Side-chain replacements in an antibody Fv against a FIST domain-containing protein

The target is a FIST domain-containing protein from Halobacteria.

Target sequence: MSADKRAEFLAGERTDDVALFLADSFVSNESIADYGESVPGGTLLIVSGDTGRSVFQKATGMEAMGFAKQAMGTEGDIAADLSAADCPEGDHDVEFIFAFAEEQNEEVGGLYGEGDVIHAYAYCACGTAFSHKWVAGER

Starting Fv, numbered sequentially along each chain: VH: EVQLVESGGGLVQPGGSLRLSCAASGFTLSHSHMNWVRQAPGKGLEWVSWIFGVLGNTYYADSVKGRFTISRDNAKNSLSLQMNSLRDEDTAVYYCARASHIDNTIAIDVWGQGTTVTVSS VL: DIQMTQSPSSVSASVGDRVTITCRASQGINNFLAWYQQKPGKAPKFLIYAASNLQSGVPSRFSGSGSGTDFTLTISSLQPEDFATYYCLQSDGLRDTFGGGTKVEIK

Predicted starting complex, target first:
């Protein structure tokens, strides 16, 4: 039996992996479903960092670090299971979510001093990018 | 207790190559946003290169693109800068630096002591 | 690339003076701006992140302000240990960019 990759990722047990949610309404390429778990509204992938970078670029046309920097400027609510998010600009459909874990950083403190941090970034159909972060295993 | 220690600096002729190393302790380097920053004698700071967290994306200043390669060795918890086709203007102190997420931004929060590269004929 | 124009390039000041240093970005960078202090022969020291937030252990006489394109570092009452070169750094783009530096010298 394979372990539940999503649960392990969210617990901070897969720190070399990244998470990518692609909404059905965003992606028309059925072959992406073969790489991940079918979830309500889309497909969720938990893959290595290298694979995640490649899949993200192919699926979105965006460079992952550039997107993350764009999204960091706006806080929003991204579901703890990484399969849904609330656009801060209104009742809009989220097209994709990208997440990774960052190791605890006691020198920065605050949230980062409490444990590993899940950084999640979402892109809305309206063009708004936003972010949500929390201590791994605490949601 | 986070530390960065650079090594590998030295004297090299124009057109030569040099490999800098940065040993990291107190954190997992491959999960961090790592940088090289340099400073020519009497000049300001110049950002040289990034490698971005677990994704491993790399970025370079135009002045070094195509000649320098940033990389890391996860087993040794170390960062490297391979410098090829060196020029006189590459003479500088080279700093290894960690950037961290802080609130809703990214900033360099830890610096090494620097290692000196001298390119001279 | 995002250019950072830092001014003045140097300032002569006395202990107790108020010193103001500015950085201007060639495009909006929100608050993705940090300030660093560097003394001769030493690595830079992290002072301010997100334009206005002091790093732990930084004296309260340092303050930062600004957003978008115009940013300011202020030292409200200069102390002897504050004579150094100061740099801003933007981290909004795919490439980071330092300002040219401001050397604060004793008058």
């Amino acid at each position: 039996m394979s372990a539940d990759k999503r649960a392990e990722f969210l617990a901070g047990e897969r720190t070399d992996d990244v998470a990518l949610f692609l909404a059905d309404s965003f992606v028309s390429n059925e072959s992406i479903a073969d790489y991940g778990e079918s979830v309500p509204g889309g497909t969720l992938l938990i893959v290595s960092g290298d694979t995640g970078r490649s899949v993200f670029q192919k699926a979105t046309g965006m460079e992952a670090m550039g997107f993350a920097k764009q999204a960091m400027g706006t806080e929003g609510d991204i579901a703890a299971d990484l399969s849904a998010a609330d656009c801060p600009e209104g009742d809009h459909d989220v097209e994709f979510i990208f997440a990774f874990a960052e190791e605890q950083n006691e020198e920065v403190g605050g949230l980062y001093g409490e444990g590993d941090v899940i950084h999640a970034y979402a892109y809305c159909a309206c063009g708004t990018a936003f972010s949500h972060k929390w201590v791994a295993g605490e949601r | 207790e986070v530390q960065l220690v650079e090594s590998g600096g030295g004297l090299v002729q124009p057109g030569g190559s040099l490999r800098l190393s940065c040993a990291a302790s107190g954190f997992t380097l491959s999960h961090s946003h790592m940088n090289w920053v340099r400073q020519a004698p009497g000049k300001g700071l110049e950002w040289v290169s990034w490698i971005f967290g677990v994704l491993g994306n790399t970025y370079y200043a135009d002045s070094v693109k195509g000649r320098f390669t940033i990389s890391r060795d996860n087993a040794k918890n170390s960062l490297s800068l391979q410098m090829n086709s060196l020029r006189d203007e590459d003479t500088a102190v080279y700093y290894c630096a960690r950037a961290s997420h802080i609130d809703n931004t990214i900033a360099i929060d830890v610096w090494g002591q620097g290692t000196t590269v001298t390119v001279s004929s | 690339d995002i250019q950072m124009t830092q001014s003045p390039s140097s300032v002569s000041a006395s202990v107790g003076d108020r010193v103001t240093i500015t950085c201007r970005a060639s495009q909006g960078i929100n608050n993705f701006l940090a300030w660093y202090q560097q003394k001769p022969g030493k690595a830079p020291k992290f002072l301010i992140y997100a334009a206005s937030n002091l790093q732990s252990g930084v004296p309260s006489r340092f303050s930062g302000s600004g957003s978008g394109t115009d940013f300011t570092l202020t030292i409200s009452s200069l102390q002897p240990e504050d004579f150094a070169t100061y740099y801003c750094l933007q981290s909004d783009g795919l490439r980071d960019t330092f300002g040219g530096g401001t050397k604060v010298e004793i008058k």

All structures and binding effects described here are predicted by computation, not measured.

(1) Heavy I106→E is predicted to weaken binding relative to the starting design, which remains the incumbent. The isoleucine, in CDR-H3, rests against target K69 and M72, whereas the candidate cannot be placed reliably on the target. The site probably prefers a nonpolar partner to a carboxylate, despite the nearby lysine.

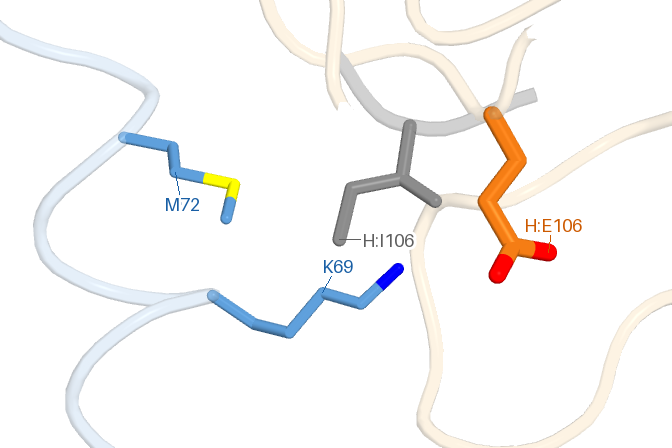
Heavy I106→E, with the old side chain in gray, the new one in orange, and target K69 and M72 in blue. These views use one predicted model apiece and draw its polar contacts as dashes; a bond that most other predictions lack is treated as absent in the text.

(2) With heavy H101→R, predicted affinity decreases sharply. This CDR-H3 histidine nestles among target M72, F100, E102, Y112 and H119, and hydrogen-bonds to target E102 and Y121. Arginine yields no dependable model of the complex, suggesting that a long, charged side chain cannot stand in for the compact ring.

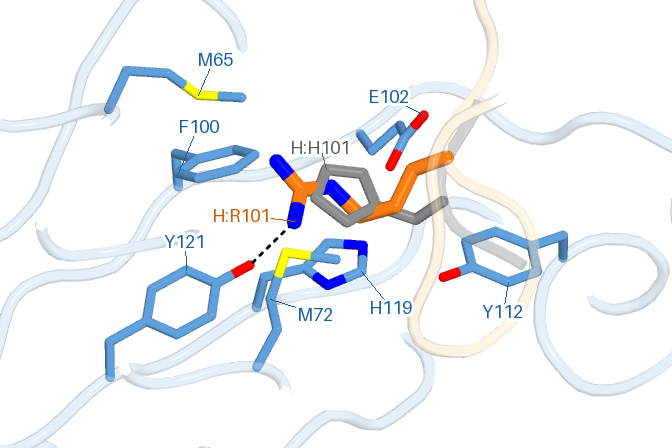
Heavy H101→R among target M72, F100, E102, Y112, H119 and Y121.

(3) Heavy V54→F is expected to reduce affinity greatly. The CDR-H2 valine lies against target D16. A phenyl ring may be too bulky here, although the candidate's binding geometry is too uncertain to confirm this.

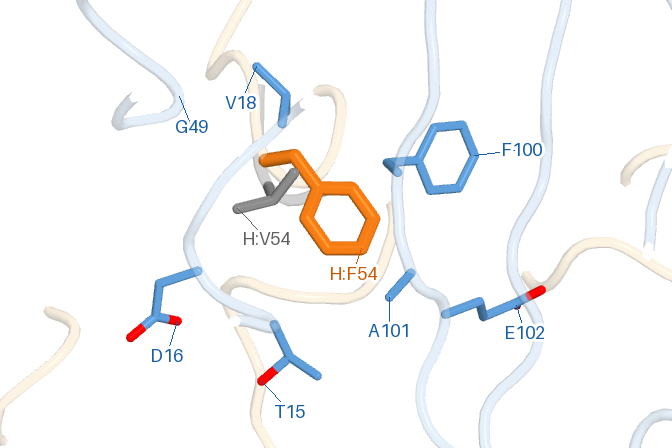
Heavy V54→F near target T15, D16, V18 and F100.

(4) Predicted binding is much weaker with heavy H101→K. As with arginine, no reliable arrangement emerges. A flexible cation seems unable to reproduce the ring's packing and hydrogen bonds, even with acidic target E102 close by.

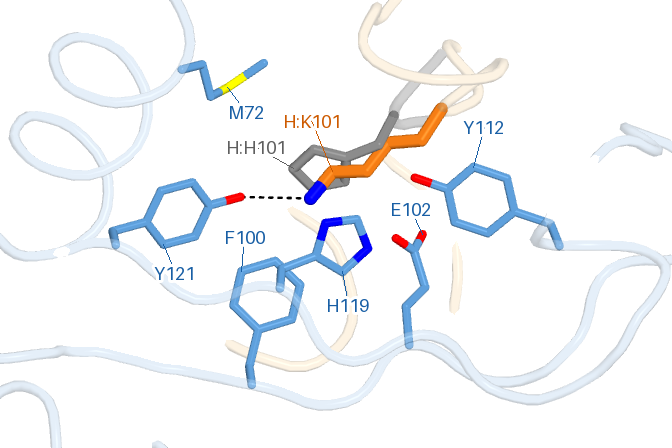
Heavy H101→K among target F100, E102, H119 and Y121.

(5) Light F32→R is predicted to strengthen binding greatly, and this candidate becomes the incumbent. The CDR-L1 position exchanges a nonpolar contact with target M72 for a hydrogen bond to the backbone of target K69. Arginine's reach and donor groups plausibly suit that carbonyl. Elsewhere, heavy L55 meets target V18 and light L94 meets target M65, while heavy H101 and N104 give up some contacts.

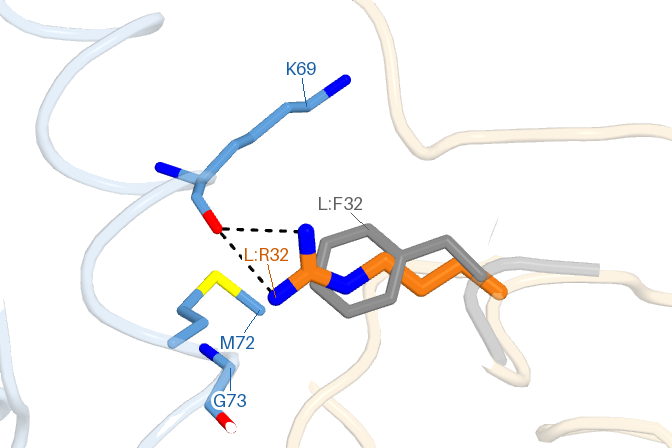
Light F32→R beside target K69, M72 and G73.

(6) Heavy Y59→L + light R32→Q is predicted to be very harmful. The CDR-H2 tyrosine hydrogen-bonds to target E63 and leans on both that residue and target M65, while the arginine bonds to the target K69 backbone. Neither replacement keeps a consistent contact, perhaps because both are shorter. Their separate costs are unknown.

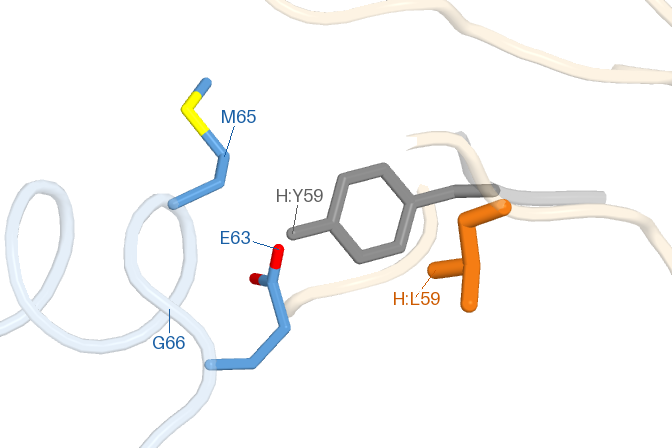
Heavy Y59→L beside target E63, M65 and G66.

(7) Predicted affinity decreases with light G93→S, in CDR-L3. Its backbone hydrogen bond to target K69 survives. Heavy Y59 loses contact with target M65, but heavy I106 gains it and heavy H101 regains a hydrogen bond to target E102, so the contacts offer no clear explanation.

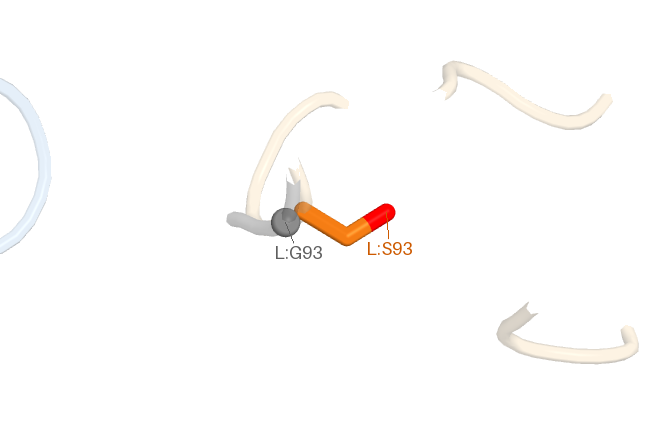
Light G93→S, with no target residue near enough to be drawn.

(8) Heavy H31→R + heavy F52→S is expected to enhance affinity, and both replacements pass into the incumbent. In CDR-H1, arginine retains contact with target T15 and trades histidine's hydrogen bond to target D16 for a salt bridge to target D116, a hydrogen bond to the target A101 backbone and contact with target E103. In CDR-H2, serine still touches target M65, as heavy H33 and L55 now do too. Charge pairing and extra room around the methionine may both contribute, but neither is tested alone.

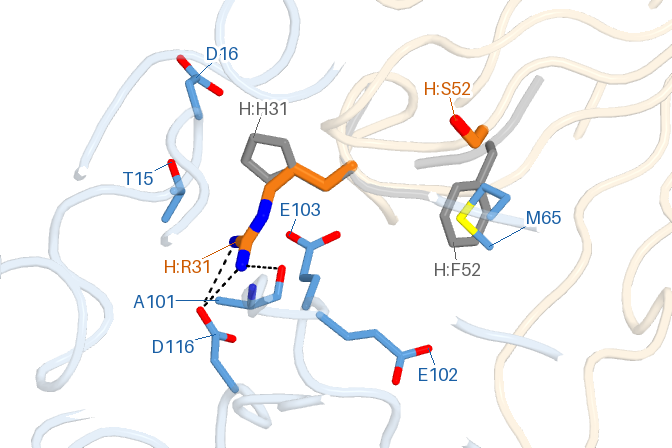
Heavy H31→R + heavy F52→S with target T15, D16, M65, A101, E103 and D116.

(9) Heavy G56→W makes predicted binding far weaker. The CDR-H2 glycine only grazes target R53, and tryptophan merely brushes target D50 and R53. These contacts do not account for the loss; the loop may need glycine's backbone freedom.

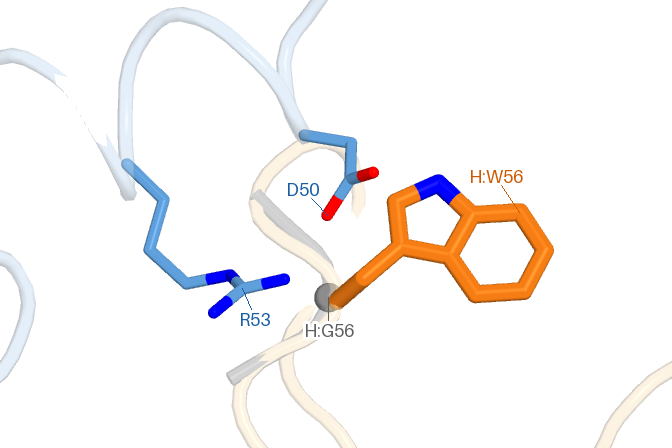
Heavy G56→W near target D50 and R53.

(10) Heavy Y59→K + light R32→W is predicted to weaken binding. Lysine forms a salt bridge to target E63 in place of tyrosine's hydrogen bond but lacks its contact with target M65. Tryptophan lies against target K69 and M72 without arginine's bond to the backbone. Either loss could outweigh the new interactions.

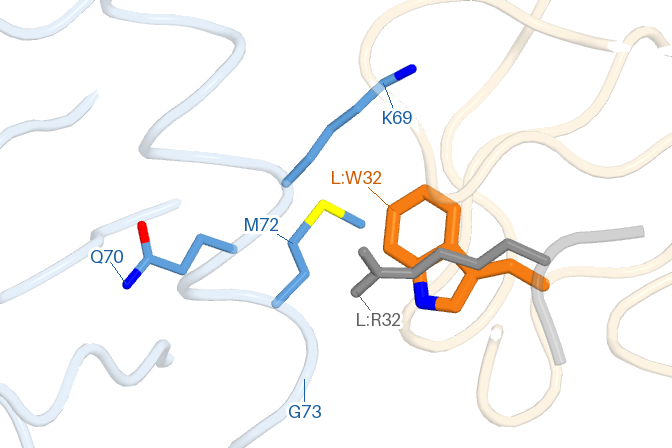
Light R32→W beside target K69, Q70, M72 and G73.

(11) With heavy T28→Y, predicted affinity decreases steeply. Both residues bond to target E103 through the CDR-H1 backbone, but tyrosine substitutes simple packing for threonine's side-chain hydrogen bond. Heavy R31 also loses its hold on target A101 and E103, so the ring may disturb its neighbour.

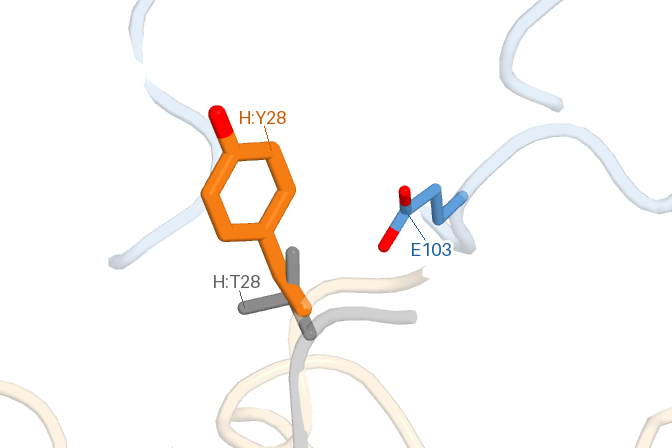
Heavy T28→Y beside target E103.

(12) Heavy I106→V is predicted to be harmful. Valine, shorter by one carbon, still meets target M72 but no longer reaches target K69. Together with the glutamate candidate, this suggests that both size and nonpolar character matter here.

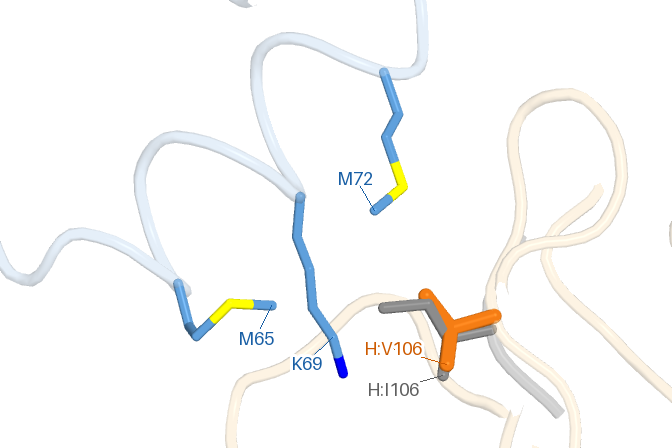
Heavy I106→V with target M65, K69 and M72.

(13) Predicted binding is stronger with heavy D109→I, which joins the incumbent. The CDR-H3 aspartate makes only glancing contact with target N105, and isoleucine is similarly peripheral to target N105, E107 and V108. Heavy V2 gains contact with target E107, and heavy S100 gains a hydrogen bond to target E102. The benefit may be indirect, or may come from removing a negative charge beside an acidic loop.

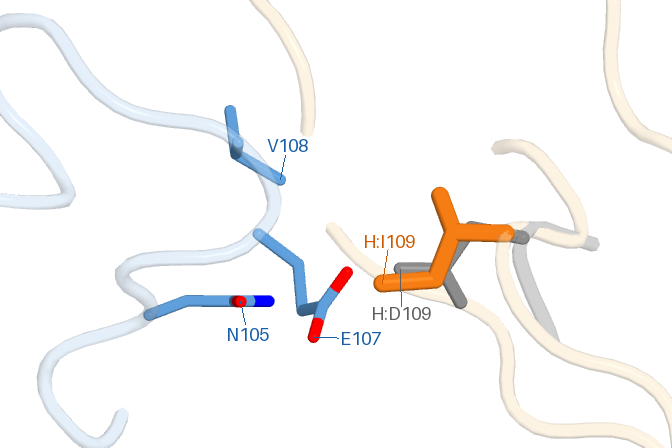
Heavy D109→I near target N105, E107 and V108.

(14) Heavy T28→R + heavy D103→V is expected to reduce affinity. Arginine keeps the backbone hydrogen bond to target E103 and forms salt bridges to target E103 and D116. Valine, in CDR-H3, loses the bond from aspartate's backbone to target Y112 and only skims target M72 and K133. Heavy V2, H33 and L55 also shed contacts. The decline cannot be assigned to either replacement alone.

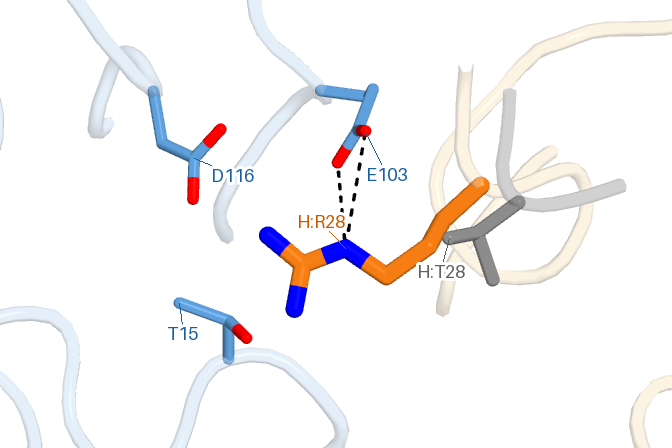
Heavy T28→R with target T15, E103 and D116.

(15) Heavy S52→N is predicted to weaken binding severely. Serine sits against target M65, but asparagine scarcely meets it, and heavy H33 and N57 lose their contacts with it as well. The larger polar group probably unsettles the cluster around this methionine.

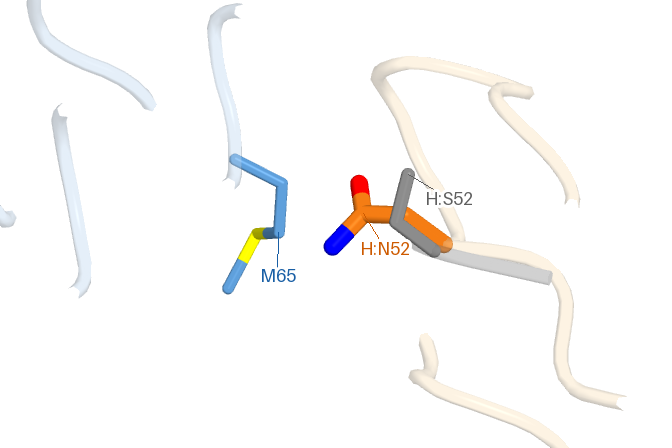
Heavy S52→N beside target M65.

(16) For heavy V54→P + heavy N57→M, predicted binding is much weaker. Proline contacts target F100 rather than target D16, while methionine adds target E63 and A64 to asparagine's partners, target R53 and M65. Heavy L55 loses target A64. The contacts leave so large a decline unexplained, though proline might distort CDR-H2.

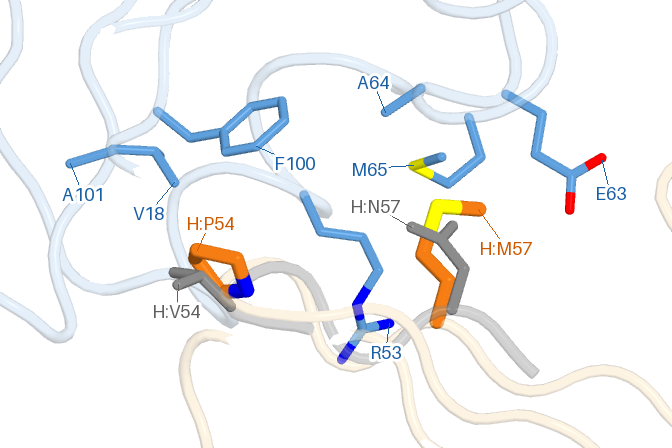
Heavy V54→P + heavy N57→M with target R53, E63, A64, M65 and F100.

The best design overall is candidate 13, which carries light F32→R + heavy H31→R + heavy F52→S + heavy D109→I. Its predicted binding is far stronger than that of the starting design, and its interface is modelled with confidence.

Final Fv: VH: EVQLVESGGGLVQPGGSLRLSCAASGFTLSRSHMNWVRQAPGKGLEWVSWISGVLGNTYYADSVKGRFTISRDNAKNSLSLQMNSLRDEDTAVYYCARASHIDNTIAIIVWGQGTTVTVSS VL: DIQMTQSPSSVSASVGDRVTITCRASQGINNRLAWYQQKPGKAPKFLIYAASNLQSGVPSRFSGSGSGTDFTLTISSLQPEDFATYYCLQSDGLRDTFGGGTKVEIK

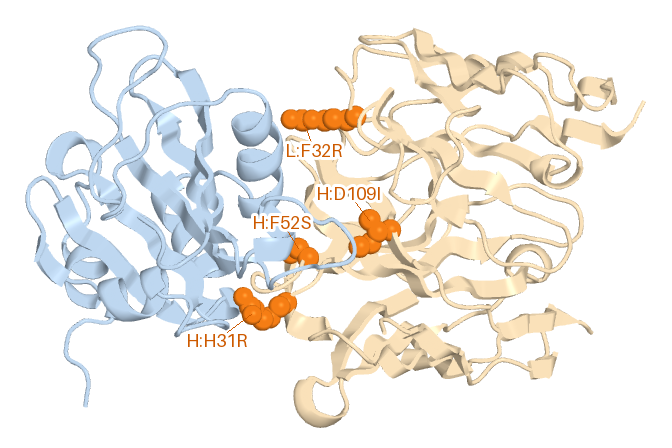
The whole final complex, with the target in pale blue, the Fv in pale orange and side chains that differ from the start as orange spheres.

Along the target helix bearing M65, K69 and M72, the predictions favor close packing combined with hydrogen bonds. Heavy H33, W50, S52, L55, N57 and Y59 and light L94 surround target M65, while isoleucine at heavy 106 supplies nonpolar contact with target M72. Arginine is preferred at light 32, where it reaches the backbone of target K69, a residue also held by the backbones of light S91 and G93.

On the target's acidic strand and loops, the predictions favor histidine at heavy 101 against target F100, E102 and H119, threonine at heavy 28 bonded to target E103, and isoleucine over aspartate at heavy 109. Arginine at heavy 31, paired with target D116, is favored in combination with serine at heavy 52.

They disfavor long cations at heavy 101, aromatic bulk at heavy 28, 54 or 56, asparagine at heavy 52, a shorter or acidic residue at heavy 106, and serine in place of light G93. Added salt bridges or broader packing do not ensure higher predicted affinity when existing contacts are lost along the way.